The target is Protein C10 from Eutheria: MASASAQPAALSAEQAKVVLAEVIQAFSAPENAVRMDEARDNACNDMGKMLQFVLPVATQIQQEVIKAYGFSCDGEGVLKFARLVKSYEAQDPEIASLSGKLKALFLPPMTLPPHGPASGSSVAAS

The starting binder is a nanobody, numbered sequentially along its chain: EVQLVESGGGVVQPGGSLRLSCAASGFPISNNPMYWYRQAAGIERELIAYIGLEGETAYVDSVKGRFTISRDNSENTMYLQMNSLRAEDTGLYYCARLSGVFLPPYLSEDDFLHWGQGTLVTVSS

Here is the predicted structure of the unmutated complex.
Amino acid sequence: MASASAQPAALSAEQAKVVLAEVIQAFSAPENAVRMDEARDNACNDMGKMLQFVLPVATQIQQEVIKAYGFSCDGEGVLKFARLVKSYEAQDPEIASLSGKLKALFLPPMTLPPHGPASGSSVAAS
Amino acid sequence: EVQLVESGGGVVQPGGSLRLSCAASGFPISNNPMYWYRQAAGIERELIAYIGLEGETAYVDSVKGRFTISRDNSENTMYLQMNSLRAEDTGLYYCARLSGVFLPPYLSEDDFLHWGQGTLVTVSS
Repeated sequence: MASASAQPAALSAEQAKVVLAEVIQAFSAPENAVRMDEARDNACNDMGKMLQFVLPVATQIQQEVIKAYGFSCDGEGVLKFARLVKSYEAQDPEIASLSGKLKALFLPPMTLPPHGPASGSSVAAS
Repeated sequence: EVQLVESGGGVVQPGGSLRLSCAASGFPISNNPMYWYRQAAGIERELIAYIGLEGETAYVDSVKGRFTISRDNSENTMYLQMNSLRAEDTGLYYCARLSGVFLPPYLSEDDFLHWGQGTLVTVSS
């Protein structure tokens, strides 16, 4: 194994958990919920447009949090943090769980409640 | 070593049904929102369905009511049940997951998704 020659100037696994938790909490803030709702309205129920309009807003909310931890507000800062988290996911089940929760917030569907056909009849979610 | 392997494609008549599978390895499907995309010849891939961590689903209008996405966390496998198939459903079907947690503001799908090899669905009249 290569000794950890990659500089540990990046966040530790414990620090990564703190940042992930803060980002997830930021999506709970009412002002951020409004930003996300406006983006969903612009998508007009089109899943492709939801990615186009919702993902940039979700990314901006994340950037606003991670800049407090020294990451730049551009694509390089975001990619560096994403790679760091990915490197811990295989080793740390808690980071993997937090990563999944955050990924789910990136692409919220139109209304997150169960869609009628999947739950309206007998439980036939196949 | 993330791997996604799609299967279950084939040739079917209009009005018929197929069930696609997406076997995942290198990561637990339970911790990842998962997506289905399709690609008709000469066209860019289009997102058609997703399933979230708690089983919440969404679909594009062209497949709503006909396709059902589901998953089995114990088998680490996602499924797409396709009913009432039409000629325009012909194409390669890919499953995908997000490659990371913090995405750059540019929205290239190839930059932020991991894909399988695809499984071919042909709906011939």

All structures and binding effects here are model predictions, so experiments might show something different.

Q: Does V101I, in the binder's CDR3, compromise recognition of the target?

A: No, predicted recognition is about the same. Valine sits against target V85, S99, L102 and K103. Isoleucine, one carbon larger, adds target F81 and A82 and a backbone hydrogen bond to Q62. Elsewhere the binder gains a contact with target M110 but loses some with M47, L55 and A104, perhaps cancelling the benefit. The starting design remains the running best.

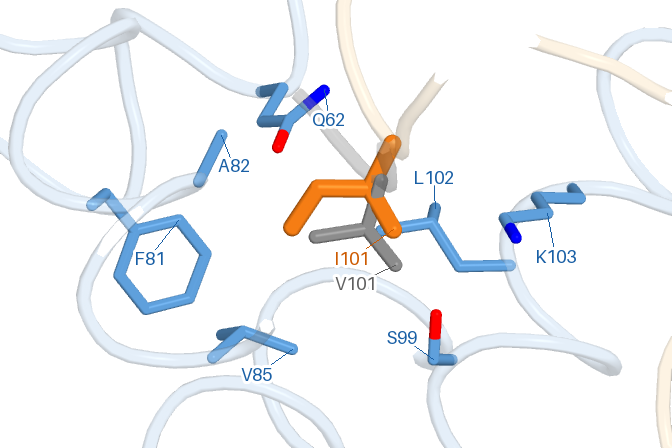
V101I among target Q62, F81, A82, V85 and L102, with the old side chain gray, the new one orange and target residues blue. Dashes in these pictures mark polar contacts in a single prediction; a bond that most other predictions lack is treated as absent in the text.

Q: Is binding better after Y50K and Y59R in CDR2, together with L98V in CDR3, or not?

A: It's predicted to be worse. Before the edits, Y50 rests on target M47, Y59 only grazes it, and L98 lies against target K103 and F106. The variant cannot be placed reliably on the target. Lost hydrophobic packing is a plausible cause, but no single edit can be blamed.

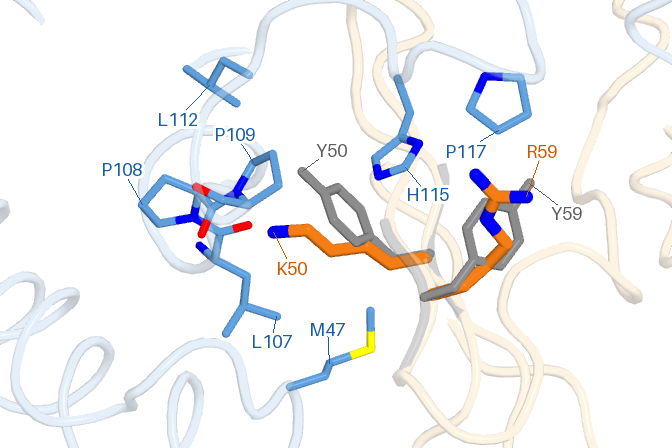
Y50K and Y59R, laid onto the earlier pose near target M47, L107, P108 and H115.

Q: Consider Y35F in CDR1, with F102Y and P105L in CDR3. Do they raise, lower, or preserve binding?

A: They lower predicted binding. In the running best, Y35 touches target L107, P105 skims the surface, and F102 fills a largely hydrophobic site including target V23, I66, V78 and F81. A tyrosine hydroxyl might be costly to bury there, but the edits come together and the variant's placement is uncertain.

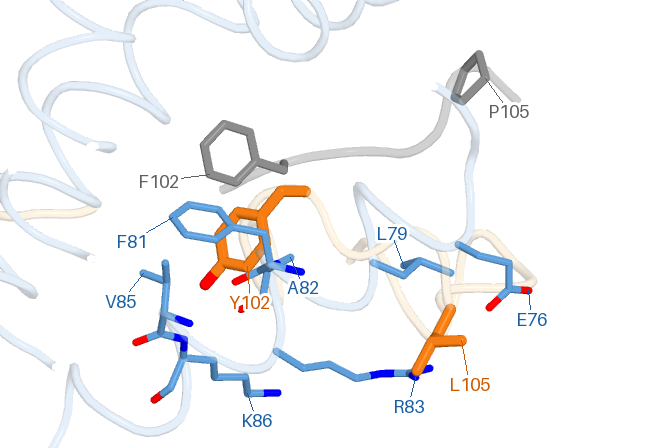
F102Y and P105L, laid onto the earlier pose beside target L79, F81, A82 and V85.

Q: Does Y59R alone hurt or help binding?

A: It hurts, in the model. A CDR2 tyrosine that merely brushes target M47 becomes a charged arginine, and no dependable binding arrangement emerges. So faint a contact doesn't explain the loss.

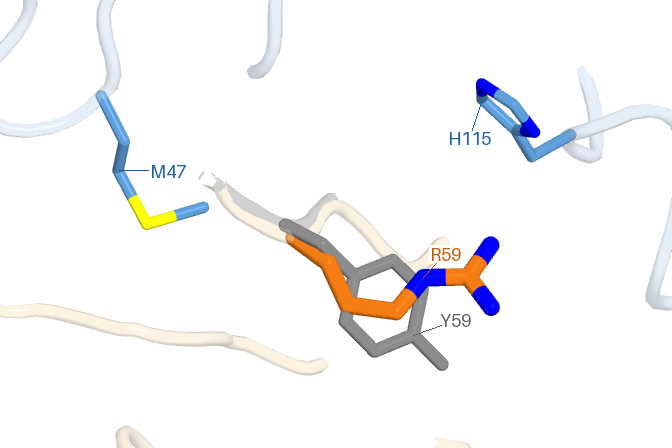
Y59R, laid onto the earlier pose near target M47 and H115.

Q: Briefly: E56Q, in CDR2, and binding?

A: It is predicted to impair it. The edit removes a negative charge while keeping nearly the same shape. E56 has no consistent target partner and the variant's position is unresolved, so the contacts offer no explanation.

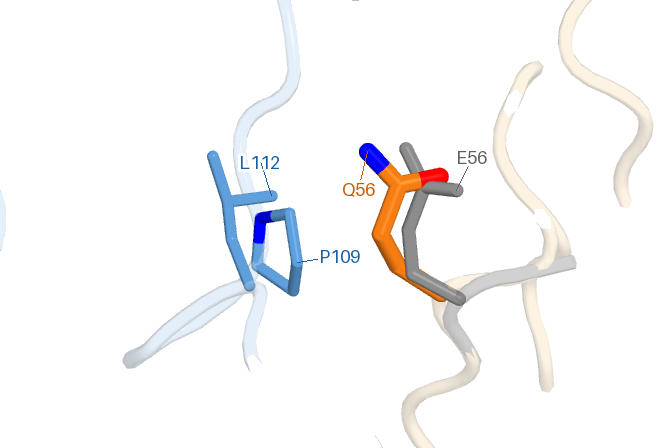
E56Q, laid onto the earlier pose near target P109 and L112.

Q: If N31Y in CDR1, A58G in CDR2 and F112Y in CDR3 were adopted, would they be worth keeping?

A: Yes, predicted binding improves, and this variant becomes the running best. N31 touches target A96, while the broader tyrosine also covers S97. Binder position 58 stays at the margin near target M47, and Y112 keeps the phenylalanine's contact with target L55. Binder P105 gains target P56, while binder L107 leaves target L55. The wider coverage by Y31 may help, though no edit is isolated.

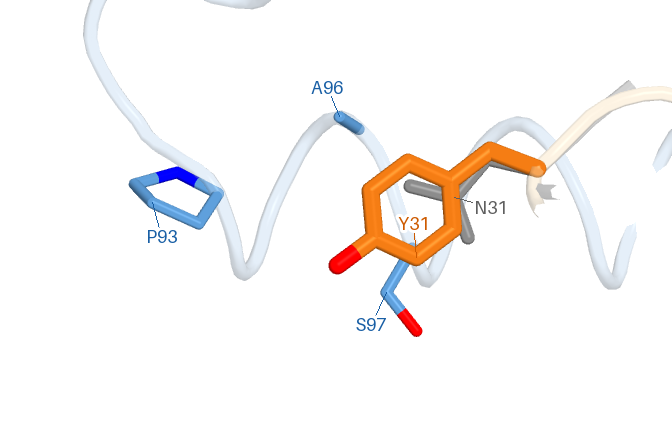
N31Y beside target P93, A96 and S97.

Q: Does Y50I, in CDR2, compromise recognition?

A: No, predicted recognition improves greatly, and I50 joins the running best. Just before this edit, Y50 lies against target M47, L107, P108 and M110 and hydrogen-bonds to the P108 backbone. Isoleucine gives up that bond but holds M47, P108 and M110. Binder E56 now meets target L112, and binder T57 forms a backbone-to-backbone hydrogen bond with target T111. The smaller hydrophobic side chain may let this target loop settle alongside CDR2.

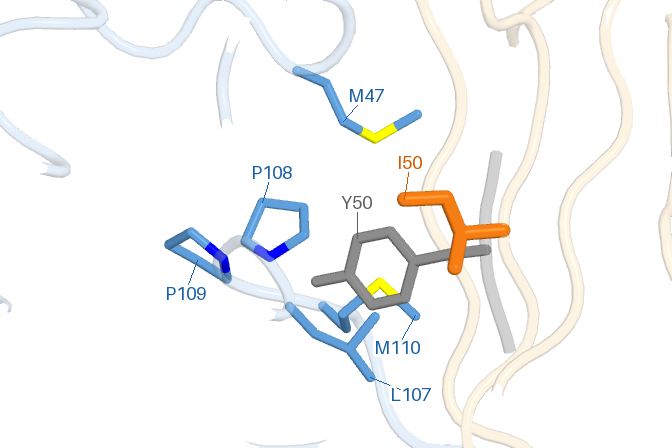
Y50I with target M47, L107, P108, P109 and M110.

Q: Is binding better after V101Y, in CDR3, or not?

A: It's predicted to be far worse. Valine nestles among target V85, S99 and L102, whereas the tyrosine variant finds no reliable placement. Since isoleucine is tolerated in the starting design, this space between helices probably accepts a little extra bulk, but not a large ring with a polar tip.

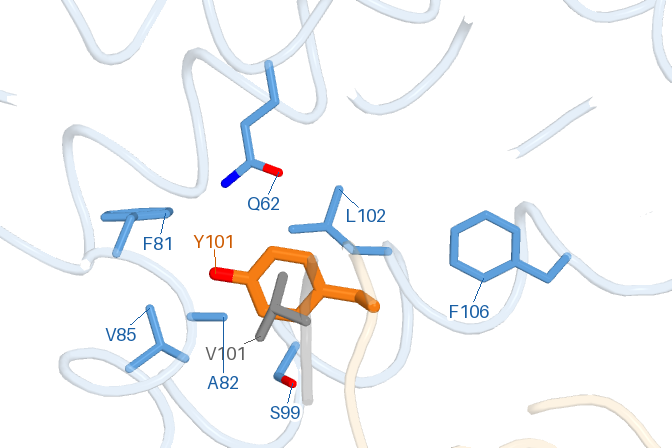
V101Y among target Q62, F81, V85, S99, L102 and F106.

Q: Consider P28T, in CDR1. Does it raise, lower, or preserve binding?

A: It roughly preserves computed binding. Neither proline nor threonine makes lasting contact with the target, which probably explains the indifference. The running best keeps P28.

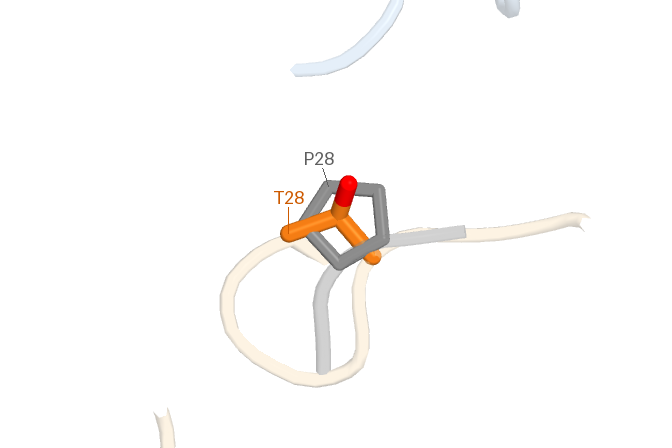
P28T, with no target residue close enough to be drawn.

Q: Do E54L in CDR2 and V101T in CDR3 together hurt or help binding?

A: They are predicted to hurt badly. E54 only grazes target P113, while V101 sits against target V85, S99 and L102. The variant's placement is too uncertain to give new contacts. Threonine swaps a valine methyl for a hydroxyl, which may suit that mostly nonpolar site poorly, but E54L could also be responsible.

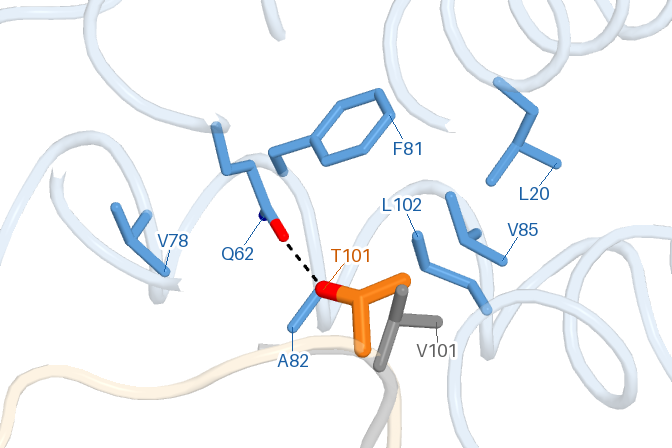
V101T near target Q62, F81, A82, V85 and L102.

Q: Briefly: L103I plus L113F, both in CDR3, and binding?

A: They improve it, as modelled, and both enter the running best. Binder position 103 trades a backbone hydrogen bond to target T59 for packing against L55. Binder L113 has no steady partner, but phenylalanine reaches target L51. Nearby contacts shift too, with binder F102 leaving target Q62 for T59 and L79. Covering the target's helical L51 and L55 with nonpolar side chains plausibly helps, though the edits' shares are unknown.

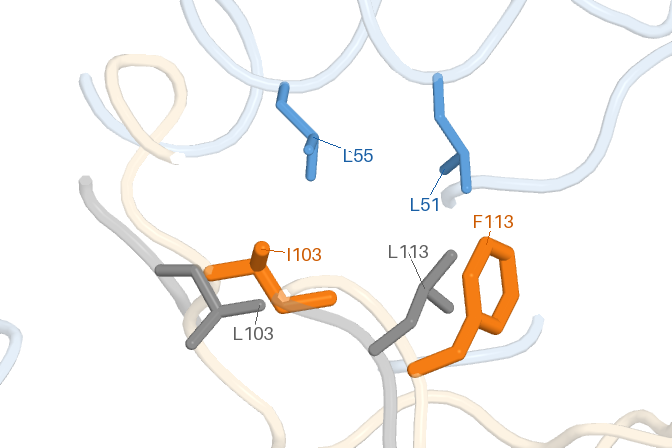
L103I and L113F beside target L51 and L55.

Q: If E56F, in CDR2, were adopted, would it be worth keeping?

A: No, predicted binding declines sharply. In the running best, E56 leans on target M110, whereas phenylalanine finds no stable contact. Binder I50 also loses target M47, and binder framework residue L47 loses target G48. With E56Q also unfavorable, glutamate's charge may matter, although no salt bridge to the target shows why.

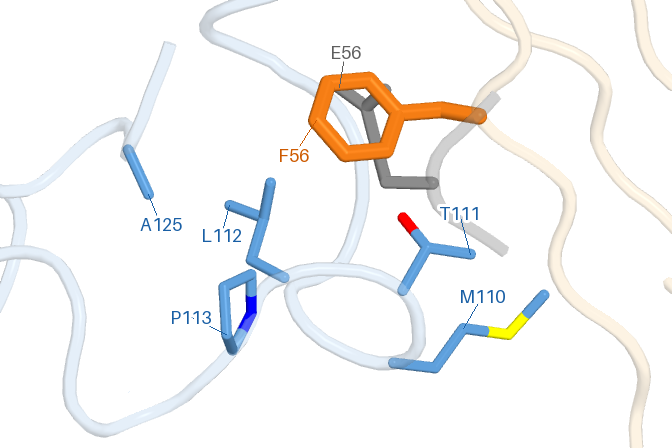
E56F near target M110, T111, L112 and P113.

Q: Do G58I in CDR2 and Y112V in CDR3 compromise recognition?

A: Yes, severely, according to the prediction. Isoleucine settles against target M47, P108 and M110, where glycine makes little contact. Meanwhile, Y112 covers target L51 and L55, but the shorter valine scarcely reaches L51. Losing that aromatic cover may be the cost, or I58 may crowd the target loop.

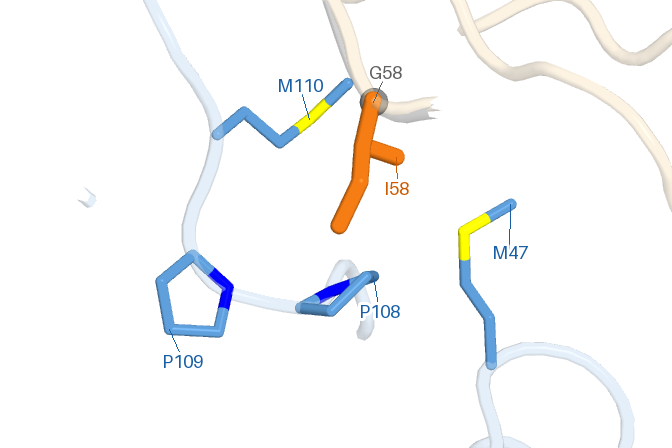
G58I beside target M47, P108, P109 and M110.

Q: Is binding better after Y31W in CDR1, T57L in CDR2 and V101M in CDR3, or not?

A: It's expected to be far worse. Tryptophan keeps target A96 but exchanges S97 for P93. Leucine retains the backbone bond to target T111 and adds P113. Methionine reaches target L20 but loses A82 and the backbone bond to Q62. Elsewhere, binder I103 leaves target L55, and binder R97 gains a salt bridge with target E89. The longer methionine may displace CDR3, though its effect isn't isolated.

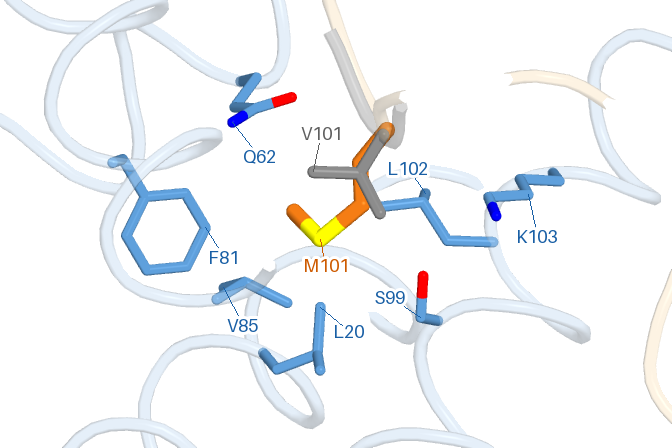
V101M among target L20, Q62, V85, S99 and L102.

Q: Consider I50Y in CDR2 with V101I in CDR3. Do they raise, lower, or preserve binding?

A: They lower predicted binding greatly. Tyrosine hydrogen-bonds to the target P109 backbone but loses M110. Isoleucine keeps valine's contacts and adds target F81 and K103. Given the earlier single edits at these positions, the restored tyrosine is the likelier cause.

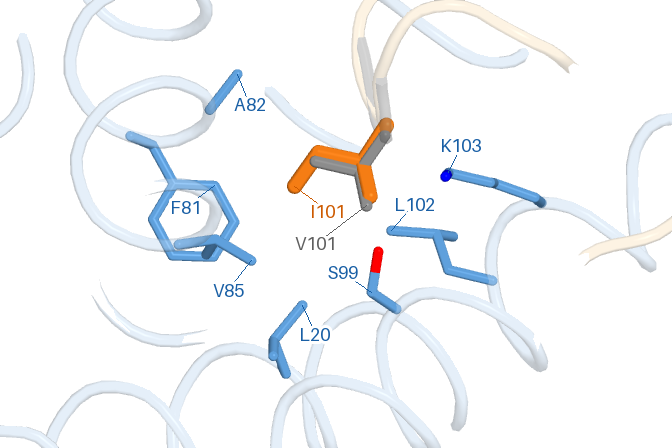
V101I among target F81, A82, V85, L102 and K103.

The overall best carries N31Y, Y50I, A58G, L103I, F112Y and L113F. Its interface is modelled with confidence, and it is predicted to bind far better than the start: EVQLVESGGGVVQPGGSLRLSCAASGFPISYNPMYWYRQAAGIERELIAIIGLEGETGYVDSVKGRFTISRDNSENTMYLQMNSLRAEDTGLYYCARLSGVFIPPYLSEDDYFHWGQGTLVTVSS

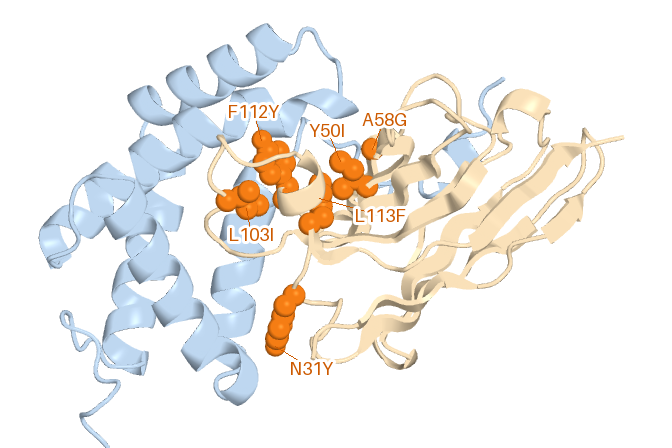
The whole final complex, with the target pale blue, the binder pale orange and side chains that differ from the start as orange spheres.

What does this target want from a binder? The predictions favor hydrophobic side chains of well-matched size. In CDR3, that means compact V101 against target V85 and L102, aromatic F102 against target V78 and L79, and I103, Y112 and F113 over target L51 and L55. In CDR2, they favor aliphatic I50 against target M47, P108 and M110, glutamate at 56, and the T57 backbone paired with target T111. In CDR1, Y31 covers target A96 and S97, while N32 hydrogen-bonds to target K103.

They disfavor tyrosine at binder positions 50 and 101, glutamine or phenylalanine at 56, and arginine at 59. Threonine or methionine at 101 and valine at 112 are also suspect, though seen only alongside other edits.